# Binder design review: cysteine synthase A

The target is cysteine synthase A from Streptomyces.

Target sequence: MAVCGEPTVADEIFAQPAGERPPVPEWIVTGAGTGATSASVGRHLRGHGRKTRLAVVDPENSAYFPAWASGCDDYTIGMPSRTPGIGRPRTEPGFLPEVIDLMIPVPDAASVAALRWLRTAAGIDAGPSTGTHFWGTCHPVARMREAGVRGSVVTVIAADGVGGDGRLRRVLPAR

Starting binder: MTIRGIITIEDGFITVDADKFPKDPEFDKEFKEAMKSNGINLDKLFSGEPKYINTRDLSPEERKEARKEFAKQELEVMKAA

The two are predicted to dock like this:
Amino acid sequence: MAVCGEPTVADEIFAQPAGERPPVPEWIVTGAGTGATSASVGRHLRGHGRKTRLAVVDPENSAYFPAWASGCDDYTIGMPSRTPGIGRPRTEPGFLPEVIDLMIPVPDAASVAALRWLRTAAGIDAGPSTGTHFWGTCHPVARMREAGVRGSVVTVIAADGVGGDGRLRRVLPAR
Amino acid sequence: MTIRGIITIEDGFITVDADKFPKDPEFDKEFKEAMKSNGINLDKLFSGEPKYINTRDLSPEERKEARKEFAKQELEVMKAA
Repeated sequence: MAVCGEPTVADEIFAQPAGERPPVPEWIVTGAGTGATSASVGRHLRGHGRKTRLAVVDPENSAYFPAWASGCDDYTIGMPSRTPGIGRPRTEPGFLPEVIDLMIPVPDAASVAALRWLRTAAGIDAGPSTGTHFWGTCHPVARMREAGVRGSVVTVIAADGVGGDGRLRRVLPAR
Repeated sequence: MTIRGIITIEDGFITVDADKFPKDPEFDKEFKEAMKSNGINLDKLFSGEPKYINTRDLSPEERKEARKEFAKQELEVMKAA
């Protein structure tokens, strides 16, 4: 089926002008609600031969990290994720762990700290999953530094109250 | 917008320059203090643990074993808090 649709997250990342920021990221960091975004990015990276790696953050009370790590999709978590839009008590059909290079379990406290910092330092009023995403960028950054690899890490700003697969295209200043 | 040349926020994306983050002393101090006030210690993360092994070209079985080892190390890092 040939569907001319909207650009994917990966399409937008790789279409960005090279001269305005590091031209090709070394890592893309996403979350996983339904799993559609991480699957789409992961398929793009492999299908286009991109060297860019995919990291996916997973909050507390989510089955995604254990499923990815074990290769077993029958985990069930007894409580829901506290982070809107990402994490699931059991894996969803759209989750594709094979294309995820690194999964990052994120404590809820780290997400809150990162979100507060973004609000204070950057004036960003974004949804809680953005804190999870931003904290997650620290993992690839640390590994790039250890390996002596230069470059950038890109993550997505999620809309307030929208699932983790949603994206806020315009960031409103915090007031 | 750009924060100290380290973080760029544009078009719904946050881009982090890994070469500068967290080498800026003032940025590093501010970020570490924010994390510490919430009980999060960054020293272990920036010591390079757990190590990432590029698994993309590994066989499915090798990748499974590498992921199991990574998860074991990550849980140990989290428990050390």

All structures and effects described here are computed predictions, and none has been checked by experiment.

## Round 1: Glu10 to Lys

Binder Glu10, on strand 2, forms a salt bridge with target Arg21. Reversing its charge with Lys leaves computed binding about the same. The Lys finds no steady partner, which suggests that the bridge contributes little.

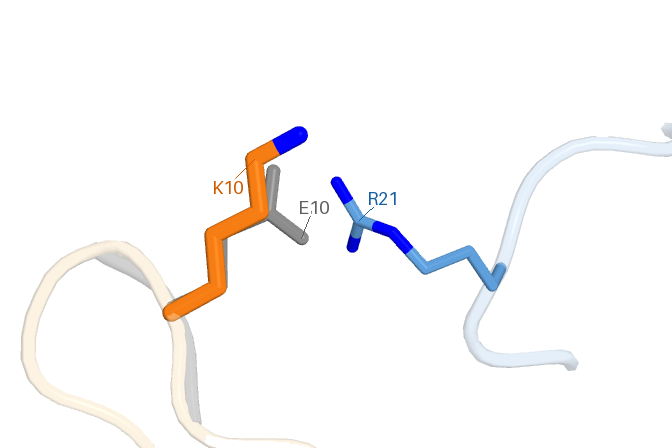
Glu10 to Lys near target Arg21, with the old side chain gray, the new one orange and the target residue blue. Dashes in these pictures mark polar contacts in a single prediction; the text goes by what most predictions agree on, which may be fewer bonds.

## Round 2: Asn38 to Leu

Asn38, on binder helix 2, rests against target Ala113. With Leu here, the modelled interaction holds steady. Leu also reaches target Ala109, but the added nonpolar contact apparently earns little.

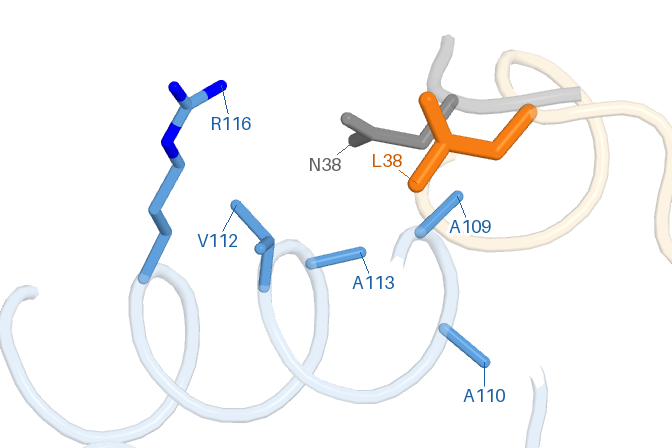
Asn38 to Leu beside target Ala109, Ala113 and Arg116.

## Round 3: Asn38 to Arg

The same Asn, next to target Ala113, becomes a long, positively charged Arg. Predicted binding is essentially unchanged. Arg still touches Ala113 and forms no salt bridge, so its charge seems to go unused.

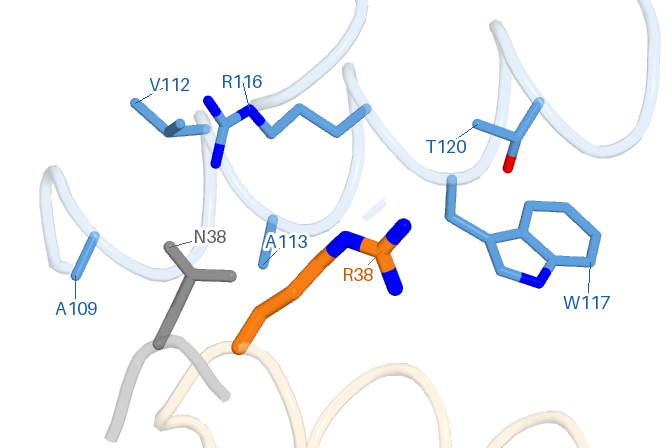
Asn38 to Arg beside target Ala113, Arg116 and Trp117.

## Round 4: Phe13 to Tyr

Phe13, on binder strand 3, contacts target Glu12, Ile13, Val154, Val156 and Arg167. The Tyr variant is predicted to bind about equally well. It trades Arg167 for target Val9 and hydrogen bonds to Glu12, a bond that may only repay the cost of taking the hydroxyl out of water.

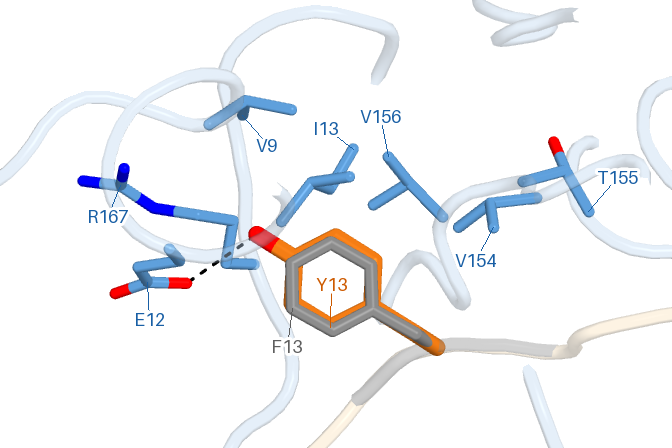
Phe13 to Tyr among target Val9, Glu12, Ile13, Val154 and Val156.

## Round 5: Phe13 to Asn

A small, polar Asn replaces the same ring, which lies across target Ile13, Val154 and Val156. Computed binding stays level. Of the ring's contacts, Asn keeps only Val154, so this well-packed side chain appears to matter less than its position suggests.

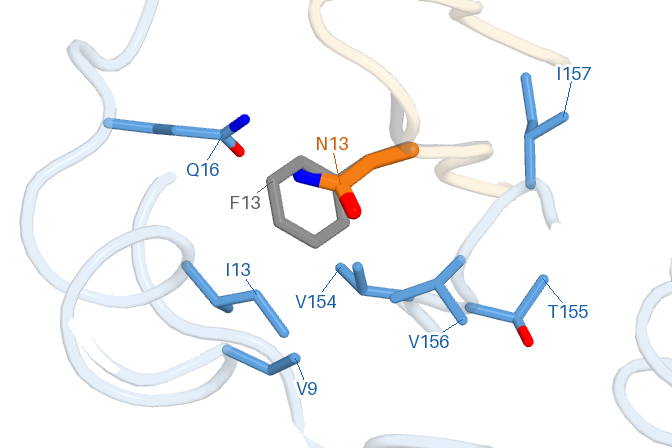
Phe13 to Asn among target Ile13, Gln16, Val154 and Val156.

## Round 6: Glu10 to Gln

Binder Glu10, the partner of target Arg21, becomes neutral Gln. The modelled interaction is much as before. Gln makes no lasting target contact, which again implies that the salt bridge is dispensable.

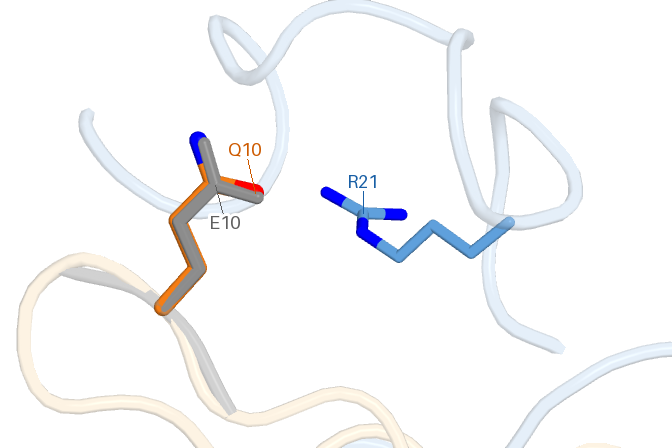
Glu10 to Gln near target Arg21.

## Round 7: Arg56 to Pro

Arg56, in a binder loop, forms a salt bridge with target Asp101 and hydrogen bonds to the backbone of target Arg50 and Thr52. It also lies against the like-charged target Arg46 and Arg53. Substituting Pro is predicted to diminish binding.

Pro has no steady hold on the target, and the backbone hydrogen bond from binder Pro50 to target Arg143 disappears too. Losing the polar network is the likely cause, though Pro may also constrain the loop.

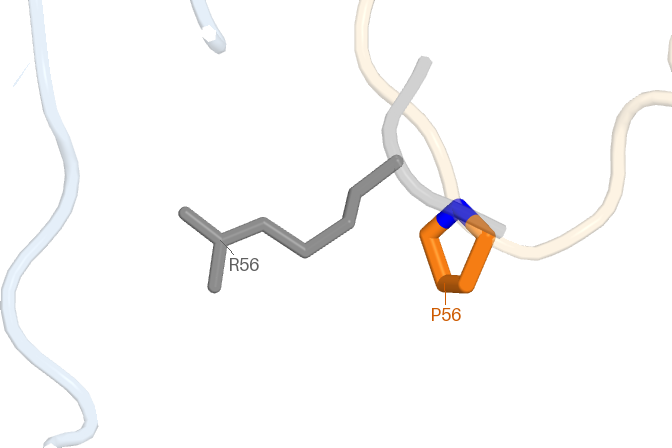
Arg56 to Pro, with the old binder superimposed on the new pose.

## Round 8: Arg56 to Ser

Ser replaces the same Arg that links to target Asp101 and the nearby backbone. Computed binding goes down. Ser only grazes target Arg53, and binder Pro50 again loses its hydrogen bond. Since Ser lacks the rigidity of Pro, the missing reach and bonding of Arg is the simpler explanation for both results.

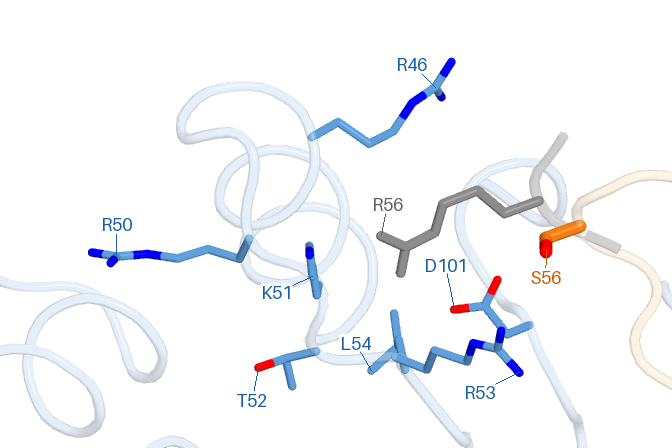
Arg56 to Ser near target Arg46, Arg50, Thr52, Arg53 and Asp101.

## Round 9: Leu45 to Ile

Leu45, on binder helix 3, nestles against target Trp135, Cys138 and His139. Its isomer Ile makes no appreciable difference to predicted binding. Ile gives up Cys138 but keeps the others, and its similar size and hydrophobicity probably suffice.

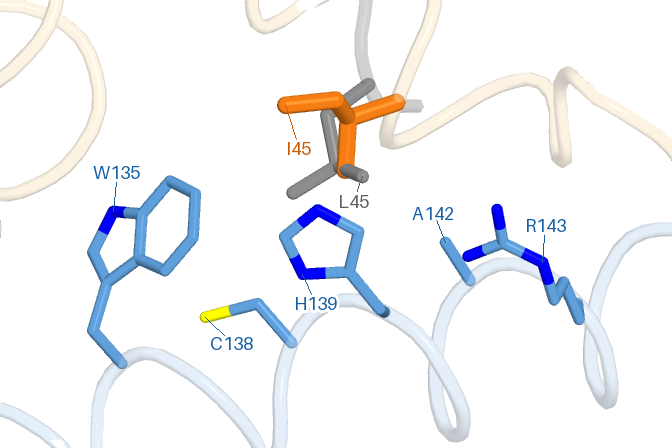
Leu45 to Ile beside target Trp135, Cys138 and His139.

## Round 10: Asn38 to His

Binder Asn38, against target Ala113, becomes His. Computed binding scarcely moves. His keeps that contact, and with Leu and Arg also accepted, the position seems fairly indifferent to side-chain chemistry.

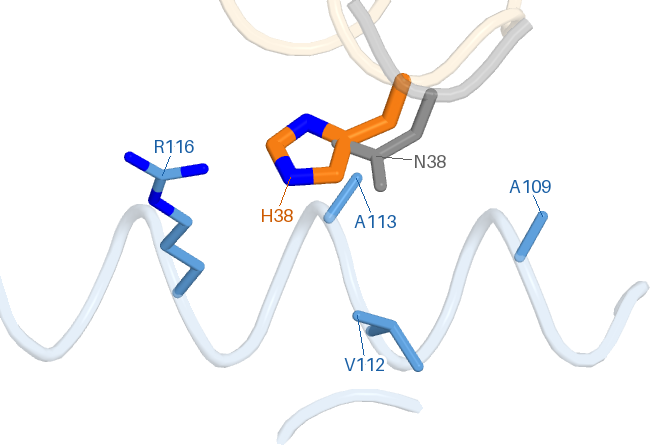
Asn38 to His beside target Ala109, Ala113 and Arg116.

## Round 11: Met35 to Gln

Met35, on binder helix 2, touches target Ala113 and Trp135. With Gln in its place, the modelled interaction gets weaker. Gln retains Trp135 but loses Ala113. The side chains are similar in length, so the likely problem is a polar amide on a nonpolar surface that suits the thioether of Met.

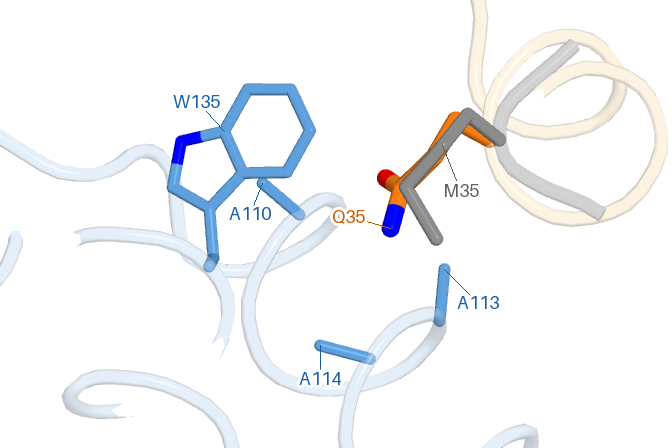
Met35 to Gln among target Ala110, Ala113, Ala114 and Trp135.

## Round 12: Ile7 to Met

Ile7, on binder strand 2, leans on target Trp117 and Phe134. Changing it to Met has no clear effect on predicted binding. Met touches the same rings, suggesting that either hydrophobic shape serves. The starting binder remains the best design so far.

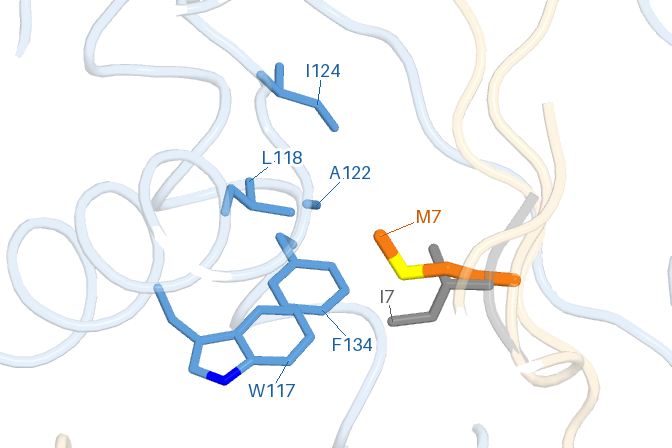
Ile7 to Met beside target Trp117, Leu118 and Phe134.

## Round 13: Asn54 to Gln

Asn54, in a binder loop, hydrogen bonds to target Arg53. Gln keeps the amide and extends it by one carbon. This variant is predicted to bind better and becomes the best design so far, so Gln54 is carried forward.

Gln loses the hydrogen bond and only brushes Arg53. Nearby, the backbone hydrogen bond to target Arg143 passes from binder Pro50 to Lys51, while Pro50 rests against that Arg. The loop may settle more comfortably, but the contacts of Gln itself do not explain the gain.

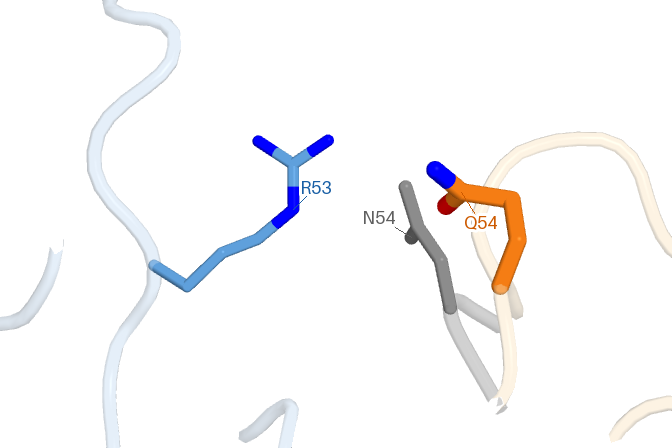
Asn54 to Gln near target Arg53.

## Round 14: Pro22 to Lys

Pro22, on binder helix 1, lies against target Arg145. Substituting Lys is predicted to boost binding, and Lys22 joins Gln54 in the best design so far.

Lys keeps the contact and adds a hydrogen bond to the backbone of Arg145. Binder Phe21 and Phe46 now touch that residue too, and binder Asp11 gains a backbone hydrogen bond to target Arg170. A closer fit around Arg145 plausibly outweighs any repulsion between the positive side chains.

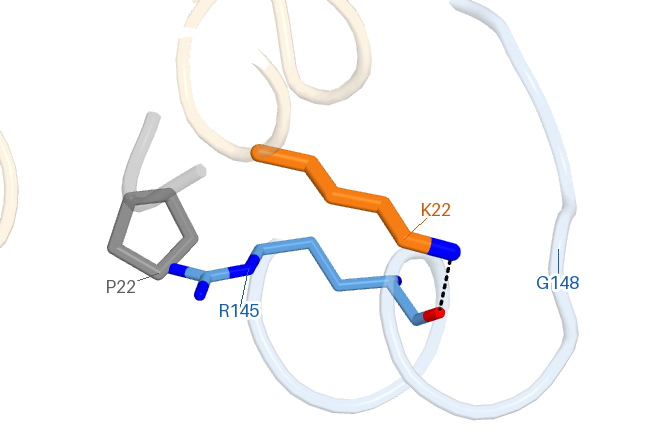
Pro22 to Lys near target Arg145 and Gly148, with the old binder superimposed on the new pose.

## Round 15: Phe27 to Arg

Phe27, on binder helix 2, meets the indole ring of target Trp117. With Arg here, computed binding goes down sharply, and the substitution is dropped. Arg makes no steady target contact, and binder Phe31 also loses Trp117. The charge probably disrupts an aromatic cluster, with effects beyond the substituted residue.

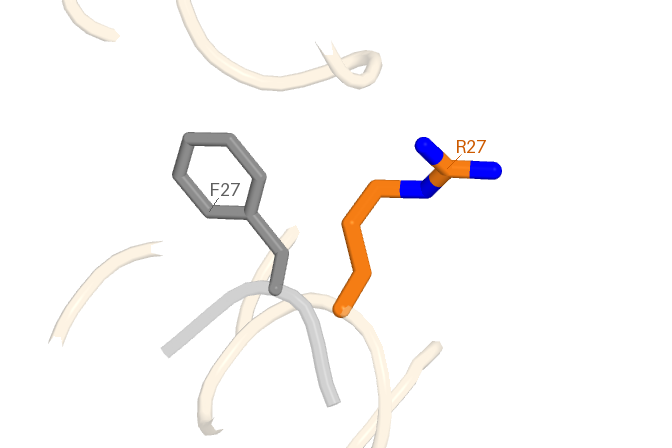
Phe27 to Arg, with the old binder superimposed on the new pose.

## Round 16: Ile14 to Arg

Ile14, on binder strand 3, sits among target Leu118, Phe134, Thr155 and Ile157, and pairs backbone to backbone with Thr155. The Arg variant is predicted to bind far worse and is not kept. The backbone bond and the contacts with Thr155 and Ile157 survive, but those with Leu118 and Phe134 vanish. Strand pairing apparently cannot compensate for a charged group at this hydrophobic pocket.

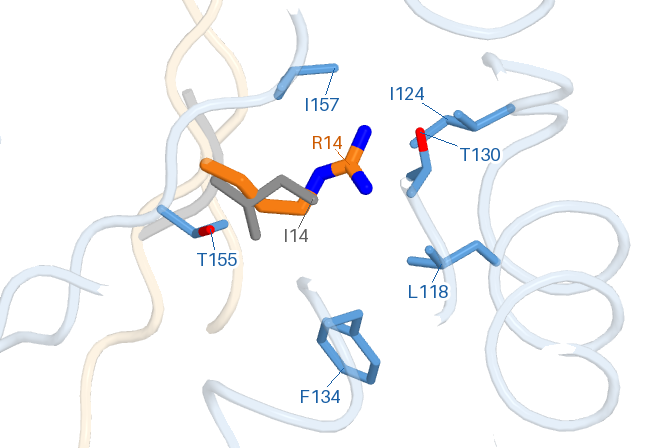
Ile14 to Arg among target Leu118, Phe134, Thr155 and Ile157.

## Round 17: Leu45 to His

In the best design so far, binder Leu45 contacts target Cys138, His139 and Ala142. When it becomes His, the modelled interaction gets much weaker. His leaves those residues and touches only target Trp135. Since Ile is tolerated in the starting binder, the site seems to prefer an aliphatic side chain to a flat, polar ring.

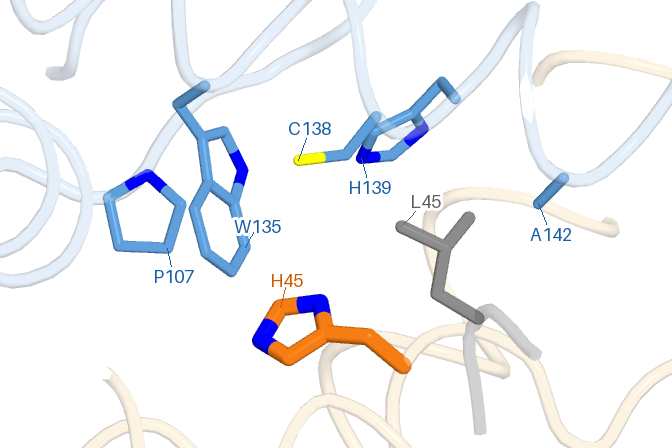
Leu45 to His beside target Trp135, Cys138, His139 and Ala142.

## The final design

The best design overall comes from round 14 and combines Asn54 to Gln with Pro22 to Lys. It is predicted to bind far better than the starting binder, and its interface is modelled with confidence.

Final sequence: MTIRGIITIEDGFITVDADKFKKDPEFDKEFKEAMKSNGINLDKLFSGEPKYIQTRDLSPEERKEARKEFAKQELEVMKAA

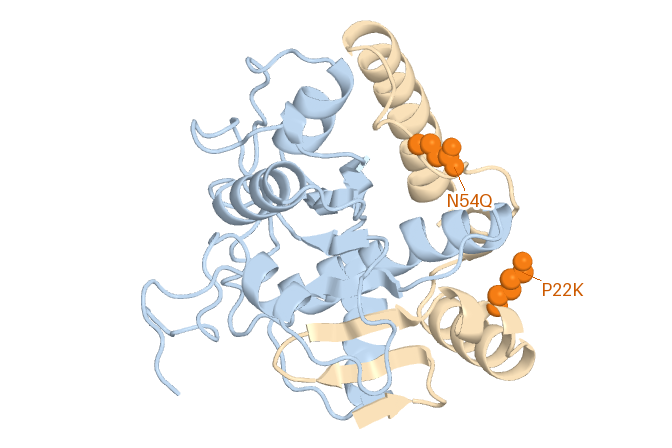
The final complex, with the target pale blue, the binder pale orange, and the substituted Lys22 and Gln54 side chains as orange spheres.

## What this target wants from a binder

The predictions favor a binder strand paired with the target backbone from Val153 to Ile157, together with hydrophobic cover for the neighboring helices. That means an aliphatic Ile14 against target Leu118 and Phe134, an aromatic Phe27 on target Trp117, a nonpolar Met35 against target Ala113 and Trp135, and Leu or Ile at binder position 45 near target His139. Polar or charged replacements are best avoided at these positions, since each one tried lowers computed binding.

Among the binder's polar residues, the predictions favor a long Arg56 that reaches target Asp101 and the nearby backbone, which Ser and Pro do not. They also favor Lys22 bonded to the backbone of target Arg145, and Gln over Asn at position 54, for less clear reasons.

Binder positions 10, 13 and 38 accept varied side chains, and position 7 accepts Ile or Met. Contacts gained or lost there leave predicted binding about the same, so a contact alone is weak evidence that a residue carries the interface.